Let me begin with the target: metallopeptidase toxin 3 from Aliiruegeria, or possibly one domain of it. Metallopeptidases are enzymes that use a metal ion to cut peptide bonds.

Target sequence: MMVSQKMKTSYPKLSAWIYDNLAKVPKNKKVFDAFVKYTEQKRGDMRAMLTTCSPTPIVDCRAMENANGEFSGGTDPNRVYIDVGICEKFEKSASDAKDPRMHILLESTLLHEMVHWGDWKDGKDQEYEEGKEFEKEAYGKDINRYW

The binder was a minibinder, a single small chain of 76 residues.

Starting binder sequence: MTEEEYEKILDKLFKQMAEDKKNGLVPKDGNKLPEAAKKMNELVASLSDEDFAKAFKVYDRLSKKYEKEYGVDFLY

Backbone model:
Amino acid sequence: MMVSQKMKTSYPKLSAWIYDNLAKVPKNKKVFDAFVKYTEQKRGDMRAMLTTCSPTPIVDCRAMENANGEFSGGTDPNRVYIDVGICEKFEKSASDAKDPRMHILLESTLLHEMVHWGDWKDGKDQEYEEGKEFEKEAYGKDINRYW
Amino acid sequence: MTEEEYEKILDKLFKQMAEDKKNGLVPKDGNKLPEAAKKMNELVASLSDEDFAKAFKVYDRLSKKYEKEYGVDFLY
């Protein structure tokens, strides 16, 4: 997994957290099985992507209206985005950075957008629902901001 | 492979990755991986679930060892 230079500069605590926490996802069988299923990529490749350096996708941030994350293969096929409001809250609030609800939000948001990235690589028509179906299978529900 | 055999392979790869990063051989956004990082990616991708669980104990320890020793991080 790579994070953008903007992320490392603006959100160093979040960047370190993303690296450490996504590397643990392959040991969470329920989440990882759903992730491999919905990305439709090889299991070993998805493991390597989450646990070590990978040239794509790159995790980046930008301001969003009414979304936690974004993937737009037609314009940015190599990037997945987190909303800057989430990034700011994690970076500037120690209590939120330790909150399990923040951790599941960040993990689910990143994996959701990577599902769209995986589906885009296959050339399939992407529906918003595949990311939500992933979340339901992985976590038992849609994951939303707790604030 | 055994945990000790993984340790030998991972130690060599992490050492080279740390040297590369210290010498400025790192990917920029969207660039190709340096050879040692590419080999690490390929190794991890080749592992079964069982071997991954075994190798990851060593992986985590060695990554921290070389980050501390070289004053680098393995974020890109």
């Amino acid at each position: 997994m790579m994070v953008s230079q903007k992320m490392k500069t603006s959100y160093p605590k979040l960047s370190a957290w993303i690296y450490d926490n996504l590397a643990k996802v392959p040991k969470n069988k329920k989440v990882f099985d759903a992730f491999v299923k919905y990305t439709e990529q090889k299991r070993g490749d998805m493991r390597a992507m989450l646990t070590t350096c990978s040239p794509t996708p790159i995790v980046d941030c930008r301001a969003m209206e009414n979304a936690n994350g974004e993937f737009s293969g037609g314009t940015d096929p190599n990037r997945v985005y987190i909303d800057v409001g989430i990034c700011e809250k994690f970076e500037k609030s120690a209590s939120d950075a330790k909150d399990p609800r923040m951790h599941i939000l960040l993990e689910s948001t990143l994996l959701h957008e990577m599902v769209h990235w995986g589906d885009w690589k296959d050339g399939k028509d992407q529906e918003y629902e595949e990311g939500k179906e992933f979340e339901k299978e992985a976590y038992g529900k849609d994951i939303n901001r707790y604030w | 492979m055994t945990e000790e055999e993984y340790e030998k392979i991972l130690d060599k790869l992490f050492k080279q990755m740390a040297e590369d990063k210290k010498n400025g051989l790192v990917p920029k956004d969207g660039n190709k991986l340096p050879e040692a990082a590419k080999k690490m990616n390929e190794l991890v991708a080749s592992l079964s679930d069982e071997d991954f669980a075994k190798a990851f104990k060593v992986y985590d320890r060695l990554s921290k060892k070389y980050e501390k020793e070289y004053g680098v991080d393995f974020l890109y």

Everything I describe, structures and outcomes alike, was computed; nothing was measured at the bench.

The site on the target was mostly helical. Its helices offered K8, S15, A16 and Y19, then A23, K24, P26 and K27, then the stretch from R43 to T51. Loop residues M2, V3 and T52 to P55 lay alongside, with I58 and R79 on strands. It was rich in positive charge, with greasy patches between.

The starting binder met it with three helices and their loops. Its D49 formed salt bridges with the target's R43 and R47, and its D29 paired with R79. Its F52 and F56 supplied aromatic surface, and N41 hydrogen-bonded to the backbone of C53.

At each step, mutations were made to the best design so far, which I'll call the parent. I'll name them first, so you can guess before hearing the prediction.

## Step 1: A45L and S48K

Both mutations sat near the end of the binder's helix 2. In the parent, A45 lightly touched the target's G44, D45, R47 and A48, while S48, in the following loop, only grazed R47.

The modelled interface deteriorated badly, and the parent stayed. The model found no dependable placement for this variant, so there were no new contacts to read. K48 would have brought positive charge towards R47, a possible reason, but the two mutations were not separated.

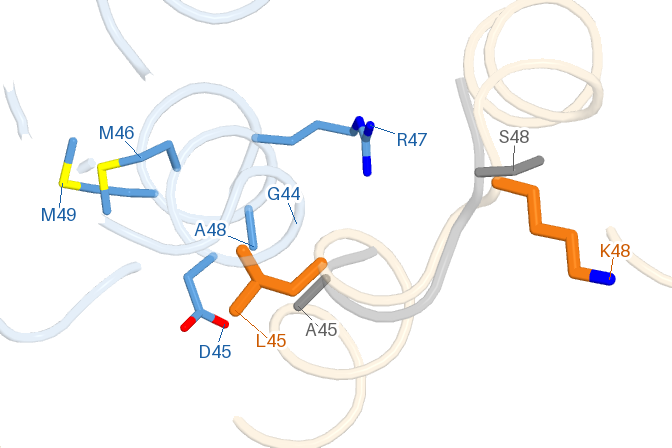
A45L and S48K beside the target's G44, D45, R47 and A48, with the old side chains in gray, the new ones in orange and the target in blue, the variant laid onto the parent's pose. Throughout, dashed lines are the polar contacts of just the one model drawn; the text follows the consensus of the predictions, so the two can differ.

## Step 2: P27D, A45V, F52W and L75E

Here four positions changed. The binder's P27 rested on the target's M2, A45 made its light contacts around R47, F52 lay against P26, R47 and T51, and L75 covered S15 and Y19.

The combination was predicted to be very harmful, so the parent was kept. Again, no trustworthy pose emerged. L75E probably cost something by replacing a greasy side chain with a charged one, but its share can't be isolated.

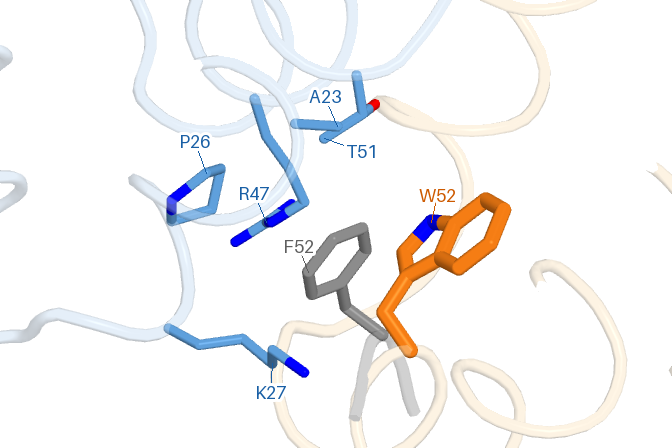
F52W near the target's P26, K27, R47 and T51, with the variant laid onto the parent's pose.

## Step 3: D49Y

This mutation stood alone. D49, on the binder's helix 3, held salt bridges with the target's R43 and R47.

The interface was modelled as far worse, and D49 was retained. Y49 made only faint contact with the target's K29 and R47, and the binder's L33 lost its contact with C53. The likely reason is charge: tyrosine is neutral and cannot form a salt bridge with arginine.

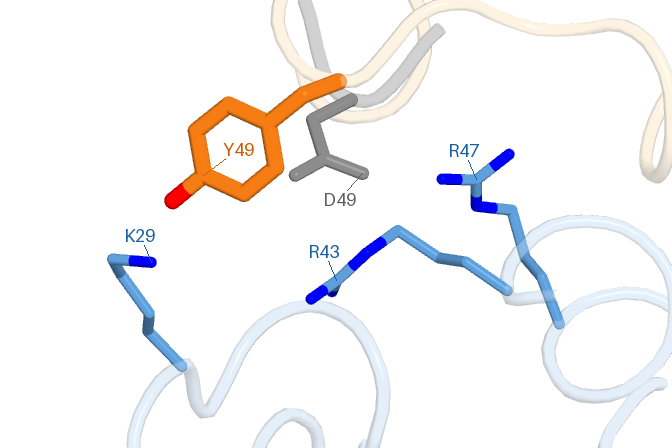
D49Y beside the target's K29, R43 and R47.

## Step 4: D49N and F74Y

The same aspartate changed again, now to its neutral, similarly sized relative. Alongside it, F74, in the binder's C-terminal loop, had only brushed the target's Y19.

Predicted binding fell sharply, and neither mutation was carried forward. The complex could not be placed with confidence. Losing the negative charge opposite R43 and R47 probably mattered, though F74Y came along and may have contributed.

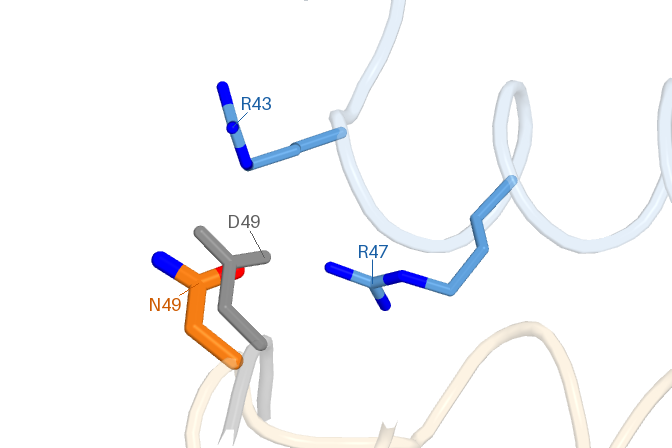
D49N near the target's R43 and R47, with the variant laid onto the parent's pose.

## Step 5: D29I and S48W

D29 sat in the loop after the binder's first helix, resting on the target's I58 and forming a salt bridge with R79. S48 had its slight touch on R47.

Together these mutations were predicted to be severely harmful, and the parent remained unchanged. No reliable contacts could be read from the model. Isoleucine might suit I58, but it carries no charge to pair with R79, which may be part of the explanation.

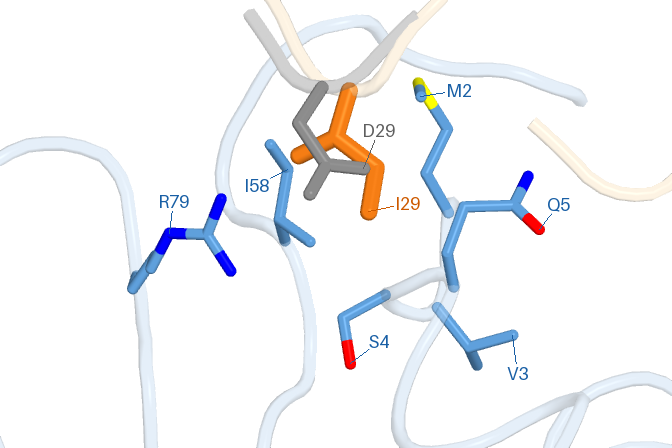
D29I beside the target's I58 and R79, with the variant laid onto the parent's pose.

## Step 6: F52D

F52 returned, this time by itself. Its ring lay on the target's P26, R47 and T51.

The modelled interface deteriorated greatly, so F52 stayed. The model gave no firm pose for D52. An acid might look attractive beside R47, yet aspartate is small and polar, and probably could not replace the broad greasy surface of phenylalanine.

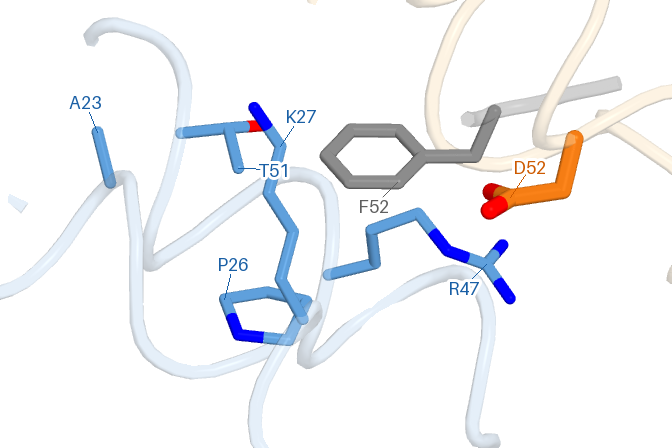
F52D beside the target's P26, K27, R47 and T51.

## Step 7: N41H and S63R

N41, on the binder's helix 2, used its side chain to hydrogen-bond to the backbone of the target's C53. S63, on helix 3, had no steady partner.

This pair was predicted to be helpful, and both mutations entered the new parent. H41 kept the hydrogen bond to C53 and also lay against A48. R63 reached Y19 and formed a salt bridge with D20. Opposite charges make that second contact a plausible gain, but the pair was not split, so neither mutation can claim the credit.

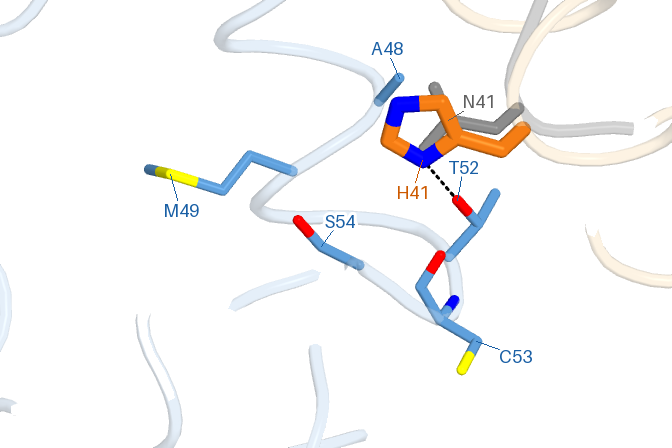
N41H beside the target's A48, T52, C53 and S54.

## Step 8: L47Y and F56V

In the new parent, the backbone of the binder's L47 hydrogen-bonded to the target's R47. F56 packed against A23, K24 and T51.

The interface was modelled as worse, and the parent held. Y47 kept its backbone hydrogen bond, while V56 touched only K27. The smaller valine probably covered less of the surface, although L47Y can't be cleared. A like-charge approach between the binder's D60 and the target's D20 also disappeared, without rescuing the design.

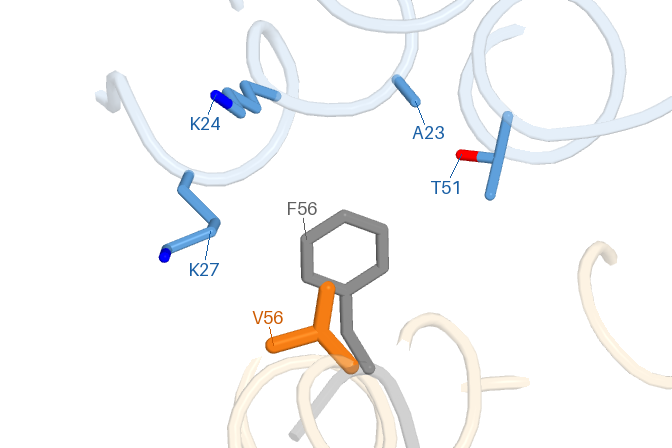
F56V beside the target's A23, K24, K27 and T51.

## Step 9: G30N, D49N, F56G and L75M

G30 had lightly touched the target's P55 and I58. D49 held R43 and R47, F56 lay on A23, K24 and T51, and L75 rested on S15, A16 and Y19.

The four together were predicted to be strongly harmful, and none was kept. The details are instructive. N30 gained a hydrogen bond to the backbone of P55, and N49 still hydrogen-bonded to both arginines. M75 touched A16 and Y19, with its backbone bonded to K8. But G56 touched nothing steadily, and H41 lost its bond to C53. Glycine's missing side chain is one likely cost; the grouping hides the rest.

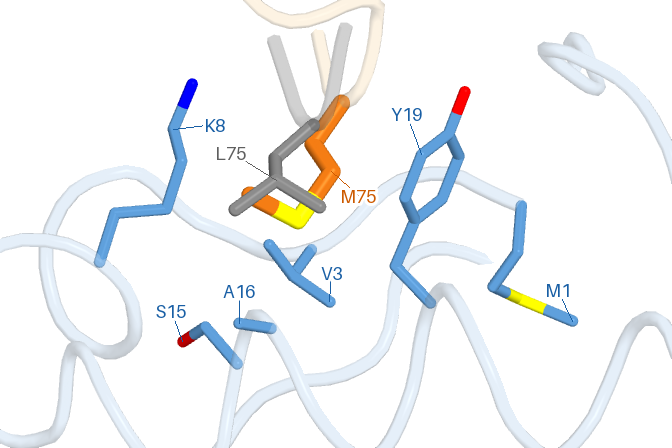
L75M beside the target's V3, K8, S15, A16 and Y19.

## Step 10: H41K

Next came a single mutation at a position that had already changed. H41 lay against the target's A48 and hydrogen-bonded to the backbone of C53.

The modelled interface improved, and K41 joined R63 in the new parent. You would not have guessed it from the contacts. K41 only skimmed A48, T52, C53 and S54. L75 gained K8, but L33 lost C53 and M40 lost T52. The listed contacts don't explain this gain.

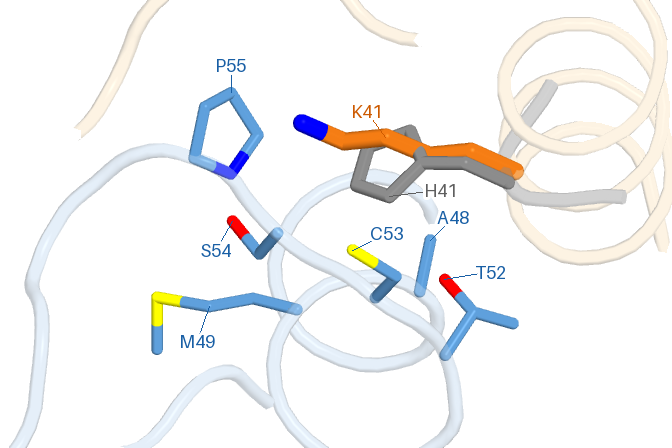
H41K beside the target's A48, T52, C53 and S54.

## Step 11: D29L and D49L

Both mutated residues were acids. The binder's D29 paired with the target's R79, and D49 with R43 and R47.

The prediction was much worse, and both acids stayed. The whole pose shifted. L29 found I58 and N78, but L49 had no steady partner. Elsewhere, Y59 lost T52, L75 lost S15, and the backbone of Y76 lost K8. Leucine cannot replace a negative charge opposite arginine, which probably hurt at one or both positions.

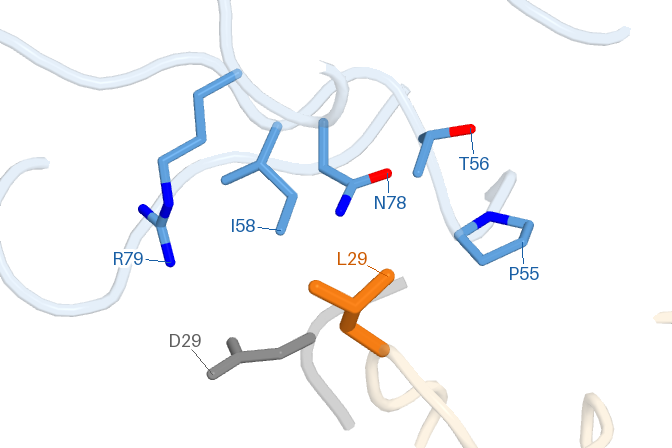
D29L beside the target's I58, N78 and R79.

## Step 12: D29E, L47N, D49F and Y76E

D29 and D49 held their arginines, and the backbone of L47 bonded to the target's R47. Y76, at the binder's C-terminus, lay on M2 and C53, while its backbone bonded to Q5 and K8.

The set was predicted to be highly harmful, and the parent survived intact. There was no settled pose to interpret. D49F removed a negative charge from the arginine pair, a probable cost, but four simultaneous mutations leave the blame shared.

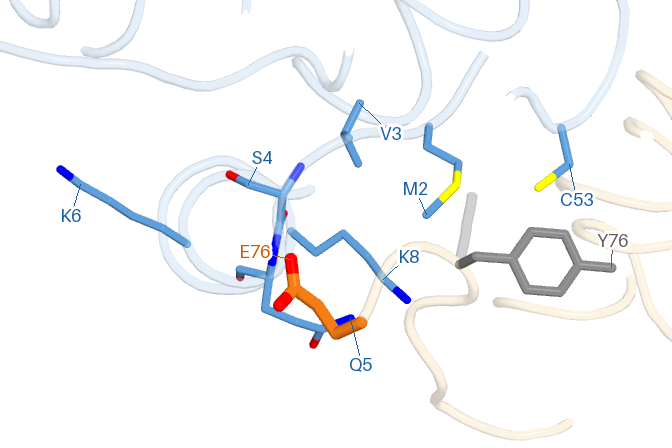
Y76E near the target's M2, Q5, K8 and C53, with the variant laid onto the parent's pose.

## Step 13: A37Q

A37 sat on the binder's helix 2 with no steady target contact.

Even so, the mutation was predicted to be harmful, and A37 was kept. Q37 touched nothing on the target either. The losses came elsewhere: P27 from M2, Y59 from T52, and the backbone of Y76 from K8. Glutamine is larger and more polar than alanine, so it may have disturbed the binder itself, but the contacts don't settle that.

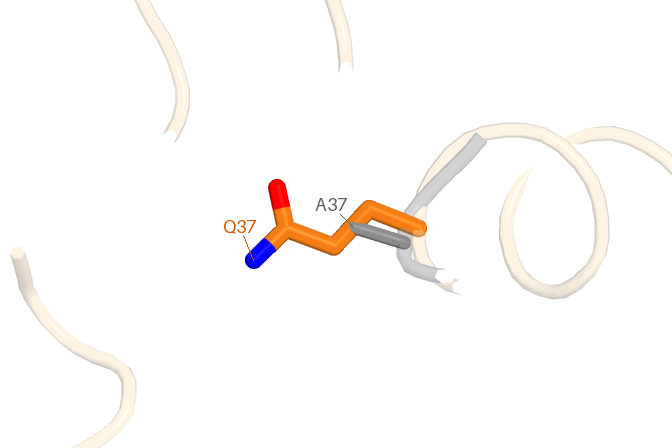
A37Q on the binder, with no target residue close enough to be drawn.

## Step 14: V44R, L47Y, F52M and Y59F

V44, on helix 2, nestled against the target's R47, A48, T51 and T52. L47's backbone bonded to R47, and F52 covered P26, K27, R47 and T51. Y59 lay on T51 and T52, its side chain hydrogen-bonded to the backbone of T51.

Predicted binding collapsed, and all four mutations were dropped. The model offered no dependable arrangement. V44R would have put positive charge near the target's own R47, a likely problem, though not one this group can prove.

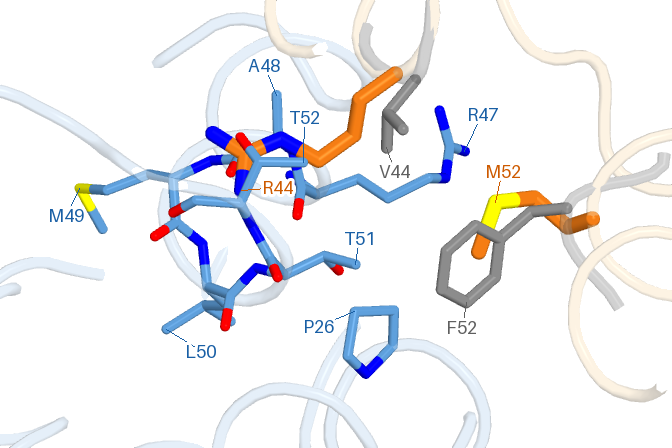
V44R and F52M near the target's P26, R47, A48, T51 and T52, with the variant laid onto the parent's pose.

## Step 15: D49E

This was the gentlest change yet at position 49: one acid for another. D49 still bridged the target's R43 and R47.

The modelled interface deteriorated, though not drastically, and the aspartate stayed. E49 kept its salt bridge with R43 but not the one with R47. V44's backbone gained a bond to R47, while Y76's backbone lost K8. The charge was right, but the longer side chain apparently fitted this pair less well.

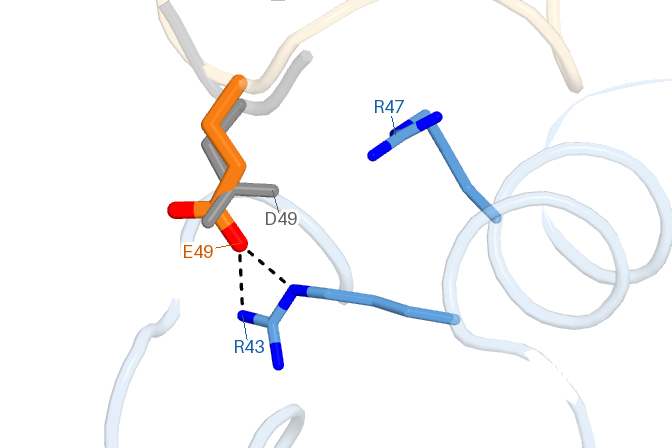
D49E beside the target's R43 and R47.

## Step 16: F74K

F74 still only brushed the target's Y19.

The lone mutation was predicted to be harmful, so F74 remained. Yet K74 looked busy: it lay on A16 and Y19 and formed a salt bridge with D20. Meanwhile, the binder's D73 lost its salt bridge with K8, and L75 lost K8 and S15. The new charge pair may simply not have repaid those losses.

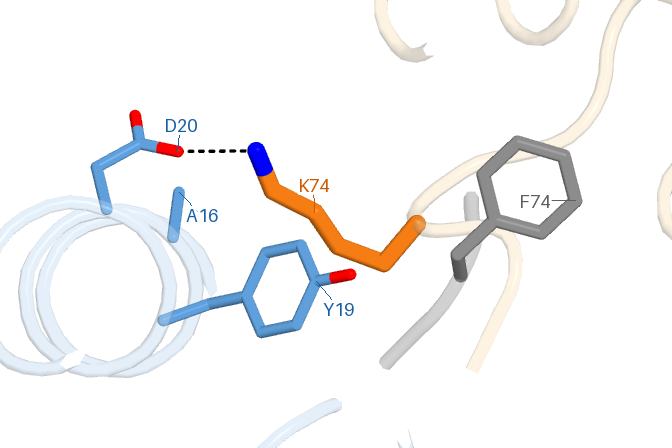
F74K beside the target's A16, Y19 and D20.

## Step 17: K41L, A45V, F52H and Y76K

K41 had its faint contacts from A48 to S54, and A45 rested on the target's G44. F52 covered P26, K27, R47 and T51, and Y76 lay on M2 and C53, with backbone bonds to Q5 and K8.

The interface was modelled as far worse, and nothing was carried forward. No confident contacts came out. Y76K would have placed positive charge near K8, one possible cost among several.

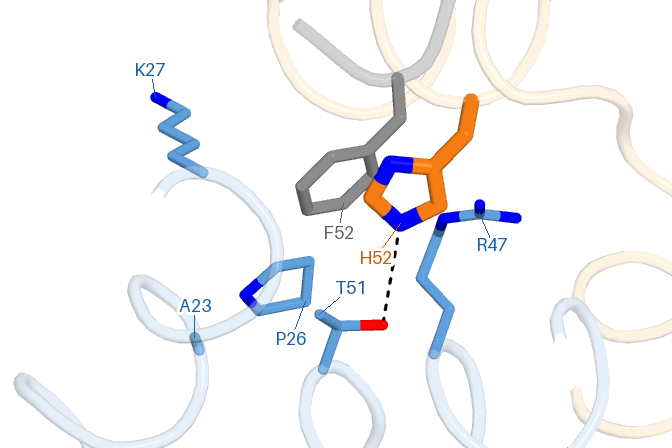
F52H beside the target's P26, K27, R47 and T51.

## Step 18: M40E, K41H, A45K and L75I

M40 grazed the target's T52, K41 skimmed its neighbors, A45 rested on G44, and L75 lay on K8, S15 and Y19.

This group was predicted to be helpful, and all four mutations were carried forward. E40 settled on T52. H41 lay on A48 again and hydrogen-bonded to T52 and to the backbone of C53. K45 formed a salt bridge with D45, and I75 touched K8, A16 and Y19. Y59 lost its contacts with T52 and the backbone of T51, while K21 no longer crowded the like-charged K8. The opposite charges of K45 and D45 offer a likely benefit, without proving which mutation mattered.

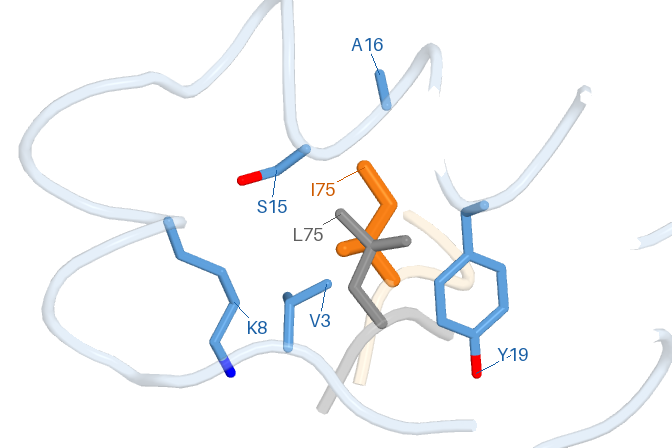
L75I beside the target's V3, K8, S15, A16 and Y19.

## Step 19: V44F, F56Y, F74Y and I75V

V44 lay on the target's R47, A48, T51 and T52, with its backbone bonded to R47. F56 covered A23, K24, K27 and T51, F74 brushed Y19, and I75 rested on K8, A16 and Y19.

The mutations were predicted to be very harmful together, and the parent stood. F44 kept only T52, and Y56 only A23 and T51. Y74 gained M2, Y19 and C53, while V75 moved to V3, Q5 and K8. H41, K45 and Y59 each gained a contact, but P27 lost M2 and C53, and D29 lost I58. The bulkier F44 may have fitted poorly, though the group doesn't isolate it.

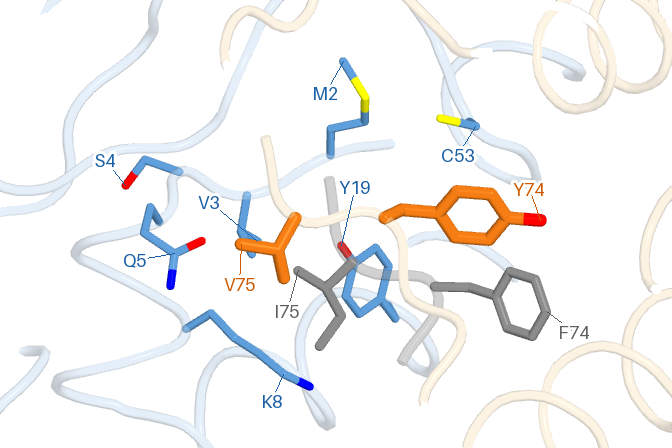
I75V and F74Y beside the target's M2, V3, K8, Y19 and C53, with the old binder laid onto the new pose.

## The design that remained

The overall best was therefore the parent from step 18. Relative to the start, it carried M40E, N41H, A45K, S63R and L75I. Its interface was predicted with confidence and ranked far better than the starting one. In this final model, R63 hydrogen-bonded to the backbone of the target's T51.

Final binder sequence: MTEEEYEKILDKLFKQMAEDKKNGLVPKDGNKLPEAAKKEHELVKSLSDEDFAKAFKVYDRLRKKYEKEYGVDFIY

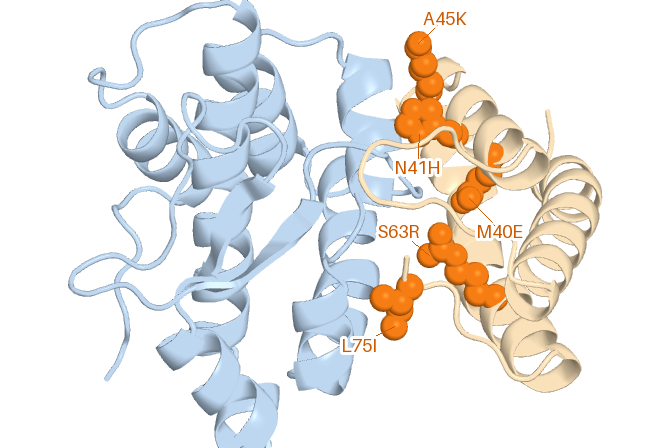
The whole final complex, with the target in pale blue, the binder in pale orange and the side chains that differ from the start shown as orange spheres.

## What this target wants from a binder

The predictions favor a short acid at position 49, facing the target's R43 and R47. Alone, tyrosine was far worse and glutamate moderately worse; the neutral replacements tried in groups fared badly too. D29, opposite R79, also looks worth keeping, though its replacements always came with other mutations.

Position 52 favors phenylalanine against P26, K27, R47 and T51. Aspartate failed there alone; tryptophan, methionine and histidine failed only in company. F56 and V44 also look best left greasy and unchanged, with the same caution about grouped mutations.

Position 41 tolerated change: histidine appeared in two improved groups, and lysine helped alone. At 45, lysine can meet the target's D45, and at 63, arginine is promising, but both arrived with partners. Position 75 favors a greasy side chain, with isoleucine in the final design.

What to avoid, then, is losing the acid at 49, putting a charge in place of F52, or adding positive charge beside the target's arginines and lysines without an acid to meet it. Be wary, too, of positions that seem idle: A37Q and F74K were each predicted to be harmful alone, even though one touched nothing and the other gained contacts.